# Designing an antibody Fv against a Streptomyces carboxymuconolactone decarboxylase family protein

Target (residues written without a prefix): MRAAHKLAVPASRHPRFRLRSRLAAPGLTLRERRIITVACVALDDSPVPLQSHVTAALHSGDIAKEEMDEIVLHFAAYYGFAKGEALADAVERAWSKRPD

Starting Fv (H: for heavy and L: for light, each numbered sequentially): VH: DVQLQESGPSLVKPSQTLSLTCSVTGDSIKDELISWIRKFPGNRLEYMGYVSDKGKINYNPSLKSRISITRDTSKNQYYLDLNSVTTEDTATYYCANMDMDYWGQGTLVTVSA VL: DIVLTQSPATLSVTPGNSVSLSCRASQSVEDHLHWYQQKSHESPRLLIKYASILESGIPSRFSGSGSGTDFTLSINSVETEDFGMYFCQQVLGNNITFGGGTKLEIK

This is the structural model for those sequences.
Amino acid sequence: MRAAHKLAVPASRHPRFRLRSRLAAPGLTLRERRIITVACVALDDSPVPLQSHVTAALHSGDIAKEEMDEIVLHFAAYYGFAKGEALADAVERAWSKRPD
Amino acid sequence: DVQLQESGPSLVKPSQTLSLTCSVTGDSIKDELISWIRKFPGNRLEYMGYVSDKGKINYNPSLKSRISITRDTSKNQYYLDLNSVTTEDTATYYCANMDMDYWGQGTLVTVSA
Amino acid sequence: DIVLTQSPATLSVTPGNSVSLSCRASQSVEDHLHWYQQKSHESPRLLIKYASILESGIPSRFSGSGSGTDFTLSINSVETEDFGMYFCQQVLGNNITFGGGTKLEIK
């Protein structure tokens, strides 16, 4: 956890969500955080941030294509085909534009 | 390939509605998301909002009370309406696709009495 | 809003020399930072996506680096066609913002 910067504006000043200065527990890896973020943006049903986070996760290599396909299936089982298809479309769009 | 072109009036009077059209052509127009962006005098860019092919909409909060972005899939056209304009809305208006790798040529709209 | 501050506002350079343009975000945008060029009377042109990925068709003298809050666009051996405005853009969430721009001009 570094560069905390500021995620949601109130987190740095909220009694429950405030982080201690510069000390971060190493609880979740970047990969694990990207998986959570992808699920969050997929549920929010906002196509631009969905595409942005899916693309970043795939192009960085933090989440492999086949792993992202498993995430799509898992997500669709909980939130249905419409949101699952939107996530799947974002994955395929990012994959088709990957740098070689 | 995708090609985008903005059209509409170049002069609008204060308090009126600014209405622009983005015409989209090319083999990849299905599933397009179109964004509107404007550039003010002095070179400041502002993202205004988008509409997707499935009707999902997002507006810049600073414009949310005045902006409407819509589409007509039968004509491959996307529309921007900005209500109650002032001289501060004078800008060059662009449409762009989701990845913003294709932009229209831009159209200058002047708001003047 | 996530504020992107570009510096310098204007950069004068002799063709053939190399330059670096800075974009600093008010909070982390991870690697969700893109760079655009806009020449006089033209539309913006995407140069670099996701901080460091060169867009197809962009000359290799352009490169991008950084993550989090500090980002740099580098132009190795500036050519005369490179003069114009350069903008950074963040796309972390739905509130997309641009930097104020750096004007690259002939010295």

Every structure here is modelled, and every binding outcome is a prediction rather than a measurement.

## 1. L:Y50L + L:I96T

What does L:Y50L + L:I96T do to the strength of the complex?

Result: Nothing notable is predicted, so the starting design remains the running best. Leucine at L:50 in CDR-L2 rests against T55 and A56 as tyrosine did, suggesting that an aromatic ring is optional. In CDR-L3, threonine gives up only L:I96's faint touch on V48.

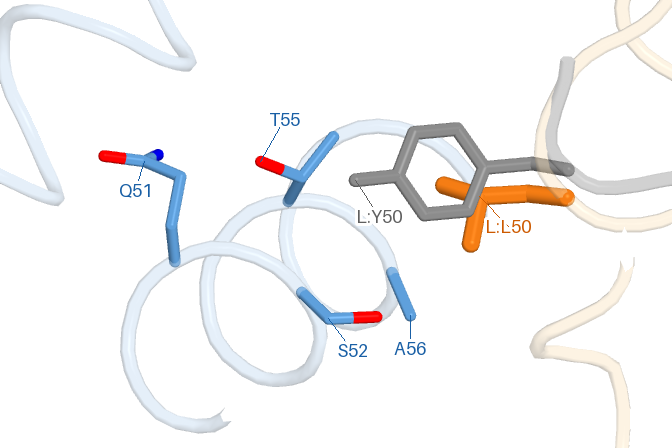
L:Y50L near Q51, S52, T55 and A56, with the old side chain gray, the new one orange and target residues blue. In every panel, a dashed line is a polar contact in that particular model; the text counts only contacts that most of the models share.

## 2. H:E32Y

How is H:E32Y expected to compare with the running best?

Result: Binding is likely improved, and the edit is kept. Neither side chain at this CDR-H1 position holds a steady target contact, and H:D31 now lies near the similarly charged D89. The contacts do not explain the gain.

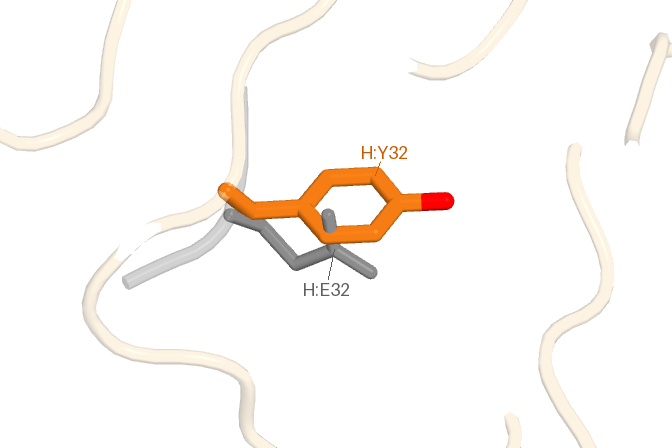
H:E32Y, with no target residue close enough to draw.

## 3. H:D101Y

Is H:D101Y worth synthesizing for tighter binding?

Result: No, it is predicted to bind worse. The CDR-H3 aspartate forms a salt bridge with K97, while neutral tyrosine finds no lasting partner. Losing that attraction seems to outweigh any relief from H:D31 no longer sitting near D89.

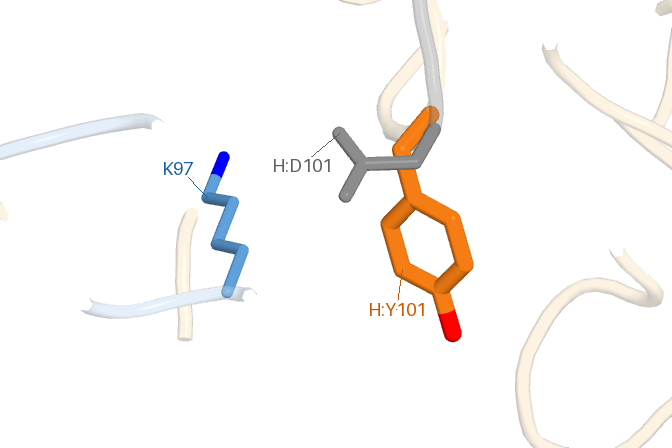
H:D101Y beside K97.

## 4. H:D99S + L:D31H

Should I worry that H:D99S + L:D31H might wreck binding?

Result: Yes, binding is predicted to worsen sharply. H:D99 in CDR-H3 pairs with R93 and K97, and L:D31 in CDR-L1 with R34. Without both acids, the Fv cannot be placed reliably on the target. Charge pairing probably helps anchor it, though neither edit can be blamed alone.

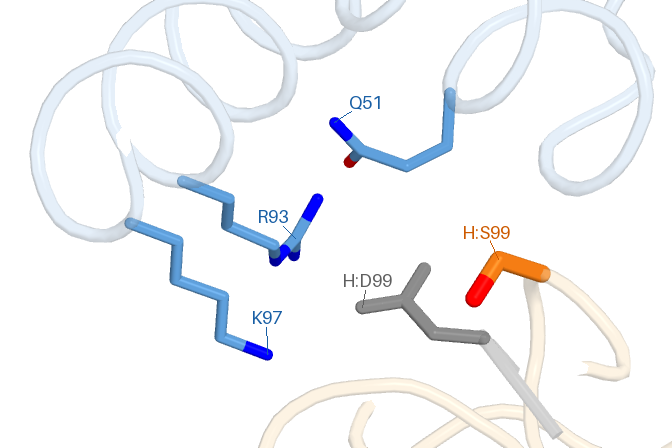
H:D99S with Q51, R93 and K97.

## 5. L:H32I + L:N94D

What is the binding consequence of L:H32I + L:N94D?

Result: Enhanced binding is predicted, and both edits carry forward. In CDR-L1, isoleucine gives up histidine's hydrogen bonds to S52 and H53 but still packs against both and reaches A56. In CDR-L3, L:D94 preserves asparagine's hydrogen bond to S46 and contact with P49, while L:L92 settles against H53. Better nonpolar fit may be responsible, but the edits share the credit.

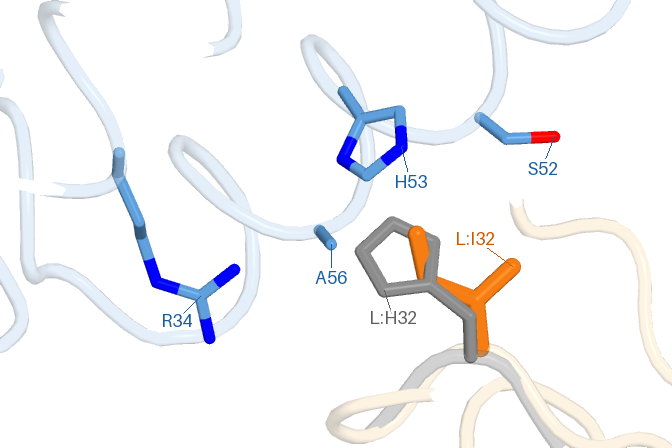
L:H32I among R34, S52, H53 and A56.

## 6. L:I32R + L:I96V

Is L:I32R + L:I96V an upgrade?

Result: No, it is a large predicted downgrade. Arginine at L:32 hydrogen-bonds to H53, but loses A56 and brings positive charge close to R34. L:L92 also slips off H53. Since valine at L:96 grazes V48 just as isoleucine does, the arginine is the likelier cause.

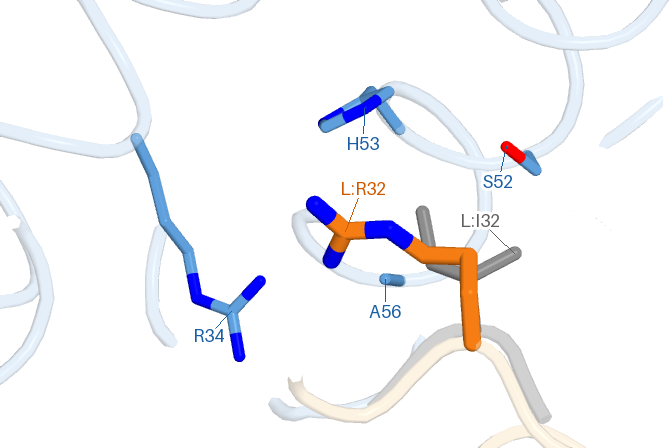
L:I32R among R34, S52, H53 and A56.

## 7. H:D99E

What does H:D99E do to the strength of the complex?

Result: Little changes in the prediction, so aspartate stays. The longer glutamate lies against K97 and keeps that salt bridge, while losing the one to R93. Either acid appears adequate here.

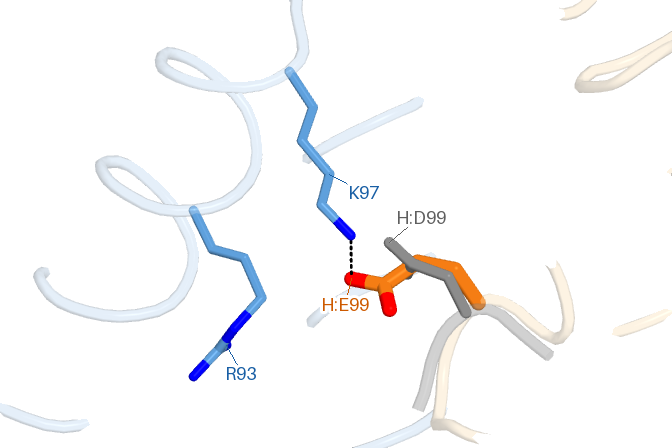
H:D99E near R93 and K97.

## 8. L:I32V + L:I53R

What outcome is expected for L:I32V + L:I53R relative to the running best?

Result: Binding is likely to be severely impaired. The shorter valine at L:32 retains H53 but no longer reaches S52 or A56. In CDR-L2, arginine keeps L:I53's contact with H59 and adds a hydrogen bond to it. Lost packing is a plausible cause, although the added charge could also contribute.

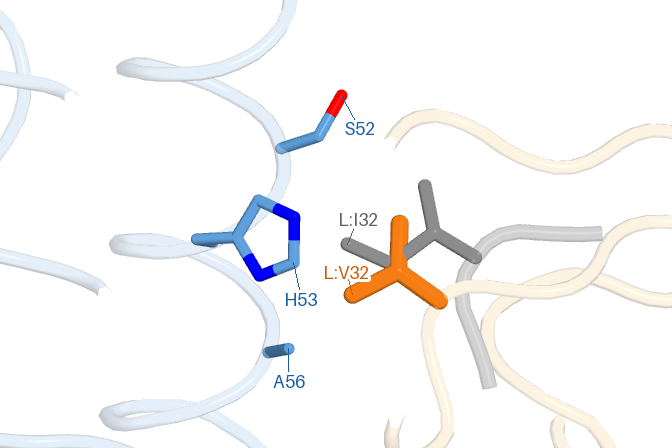
L:I32V with S52, H53 and A56.

## 9. H:L33I

Would H:L33I be worth making for tighter binding?

Result: Probably not, as predicted binding is about the same. Leucine in CDR-H1 covers P47 and V48, and isoleucine only P47. H:M98 picks up V48 while H:K56 leaves P47, so the nonpolar contacts seem mostly to be reshuffled.

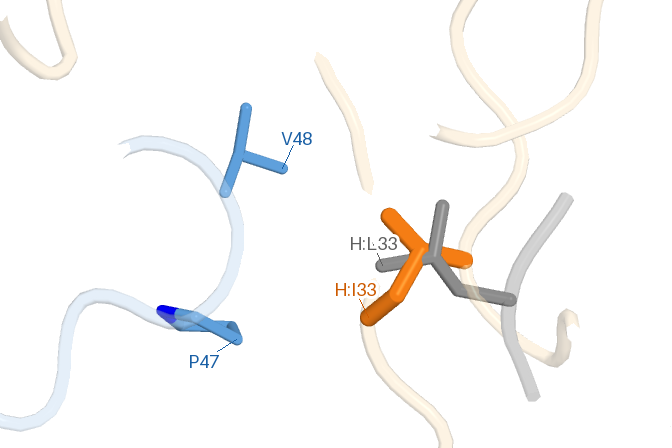
H:L33I beside P47 and V48.

## 10. H:D31N

Is there reason to fear that H:D31N will spoil binding?

Result: No, it is predicted to leave binding alone, and it is not adopted. Neutral asparagine drops this CDR-H1 position's salt bridge with R93, and L:L92 loses its packing against H53. That bridge appears dispensable.

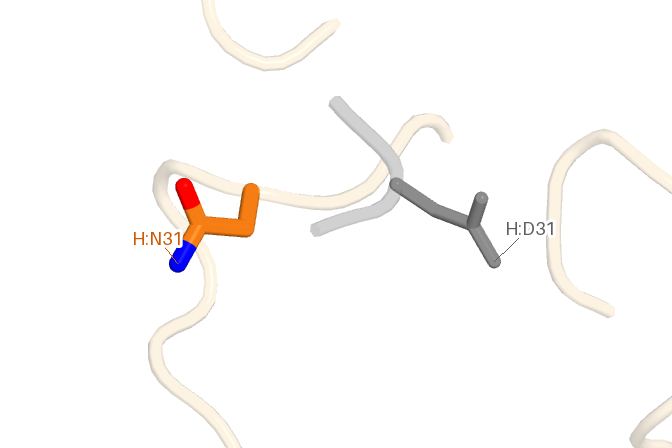
H:D31N, with the old binder laid onto the new pose and no target residue close enough to draw.

## 11. L:D31E + L:Y50S

How does L:D31E + L:Y50S affect binding to the target?

Result: Reduced binding is predicted. Glutamate preserves the R34 salt bridge, but serine keeps only A56 of tyrosine's S52, T55 and A56 patch. The pose shifts: L:V91 and L:I96 meet V48, while L:I32 leaves A56 and L:D94 leaves P49. Given the earlier leucine variant, L:50 may need bulk, though this pair does not isolate it.

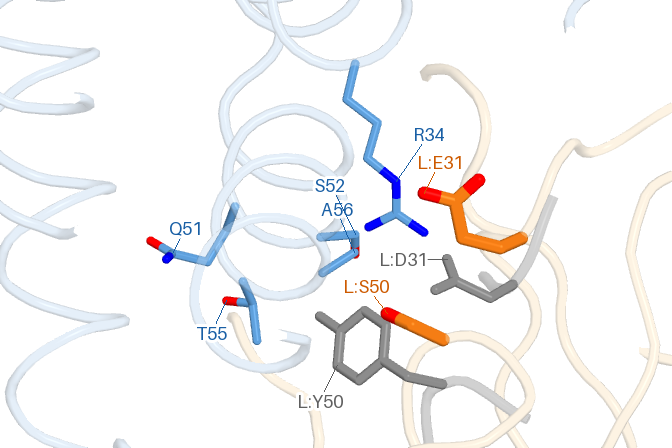
L:Y50S and L:D31E with R34, Q51, S52, T55 and A56.

## 12. H:D101S

Is H:D101S an upgrade?

Result: No, it is a predicted downgrade. Aspartate only brushes K97 in the running best's model, and serine has no steady contact. With both a large and a small neutral replacement faring worse, negative charge near K97 seems useful even without close contact.

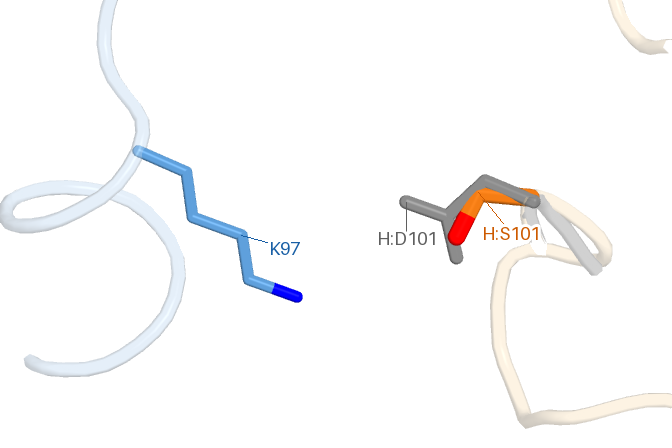
H:D101S near K97.

## 13. H:K30I + L:L92N

What does H:K30I + L:L92N do to the strength of the complex?

Result: No notable change is predicted, and neither edit is kept. Either residue at H:30 in CDR-H1 merely skims R93. Asparagine at L:92 loses leucine's packing and backbone hydrogen bond with H53. Contacts from L:I32 to A56 and L:D94 to P49 also go, but L:V91 and L:I96 close onto V48, perhaps compensating.

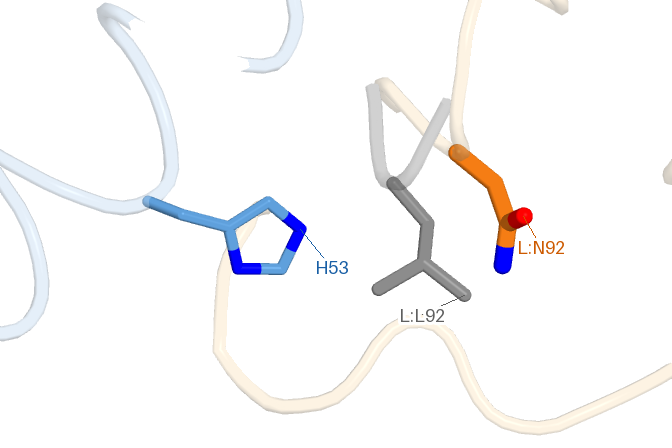
L:L92N beside H53.

## 14. L:V91S

How should L:V91S fare against the running best?

Result: Improved binding is expected, making this the new running best. Valine in CDR-L3 sits only loosely near V48 and S52. Serine hydrogen-bonds to S52 through both backbone and side chain, suggesting that a small hydroxyl suits this polar spot. L:I96 gains contact with V48 as H:L33 loses it.

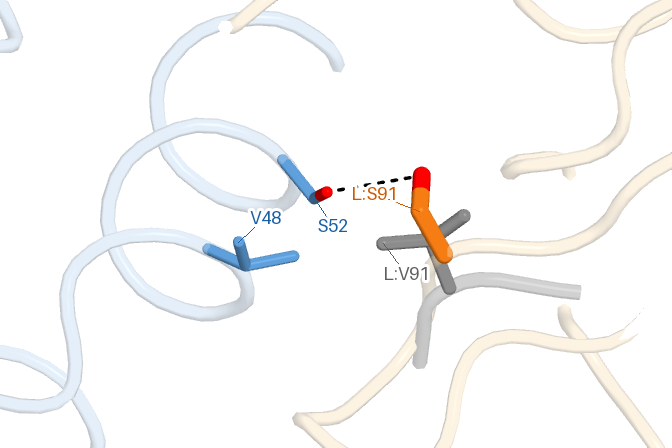
L:V91S with V48 and S52.

## 15. H:Y50N + H:M98V

Is H:Y50N + H:M98V worth synthesizing for tighter binding?

Result: No, it is predicted to bind far worse. Tyrosine in CDR-H2 covers P47 and V48, which asparagine hardly reaches. Valine at H:98 in CDR-H3 keeps Q51 but trades R93 for V48. L:I32 leaves A56, L:I53 leaves H59 and P99, and L:D94 approaches the acidic D44. Shrinking both side chains apparently unsettles the wider interface.

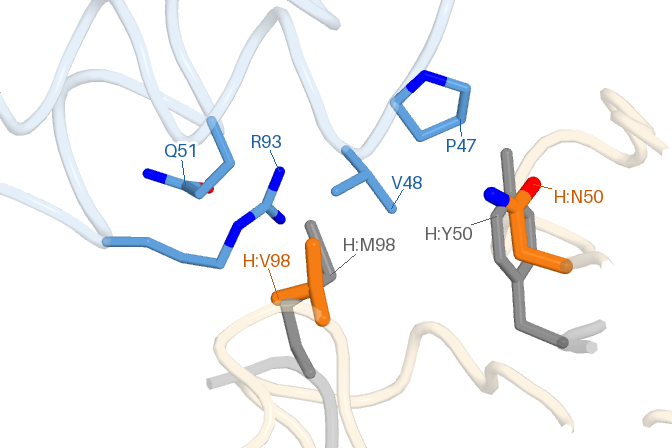
H:M98V and H:Y50N with P47, V48, Q51 and R93.

## 16. H:M100D

Should I worry about H:M100D harming binding?

Result: No, predicted binding is comparable, and methionine stays. This CDR-H3 position goes from no steady contact to a salt bridge with K97, but H:D101 loses its own, so the acids seem simply to swap roles. H:Y32 replaces H:M98 against Q51, H:K56 gains a hydrogen bond to the D45 backbone, and L:L92 loses its bond to H53.

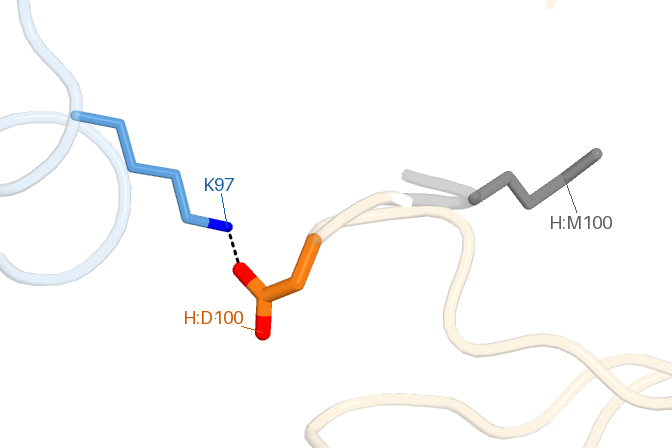
H:M100D near K97, with the old binder laid onto the new pose.

## What this target wants from a binder

The best design is candidate 14, which carries H:E32Y + L:H32I + L:N94D + L:V91S. It has a confidently modelled interface and is predicted to bind far better than the starting Fv.

Final sequence: VH: DVQLQESGPSLVKPSQTLSLTCSVTGDSIKDYLISWIRKFPGNRLEYMGYVSDKGKINYNPSLKSRISITRDTSKNQYYLDLNSVTTEDTATYYCANMDMDYWGQGTLVTVSA VL: DIVLTQSPATLSVTPGNSVSLSCRASQSVEDILHWYQQKSHESPRLLIKYASILESGIPSRFSGSGSGTDFTLSINSVETEDFGMYFCQQSLGDNITFGGGTKLEIK

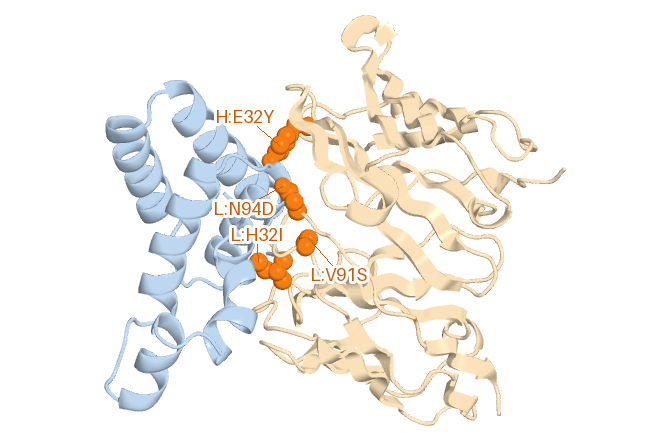
The final complex, with the target pale blue, the binder pale orange and side chains that differ from the start as orange spheres.

The predictions favor acids facing the target's basic residues: H:99 and H:101 toward K97, and L:31 toward R34. H:K56 supplies the opposite pairing with D45. The H:D31 bridge to R93 looks optional, and another acid near K97 adds no clear benefit.

They also favor substantial nonpolar or aromatic side chains along the helical surface. H:Y50 covers P47 and V48, H:M98 meets Q51 and R93, L:I32 spans S52, H53 and A56, and tyrosine or leucine at L:50 covers T55 and A56. Small polar residues fit where hydrogen bonds are available, as with L:S91 at S52 and L:D94 at S46. Tyrosine is preferred over glutamate at H:32 for reasons the contacts leave open.

The models argue against stripping the acids around K97, placing positive charge near R34, and shrinking the main packing residues. The last two cautions rest on paired edits, so each position's share remains uncertain.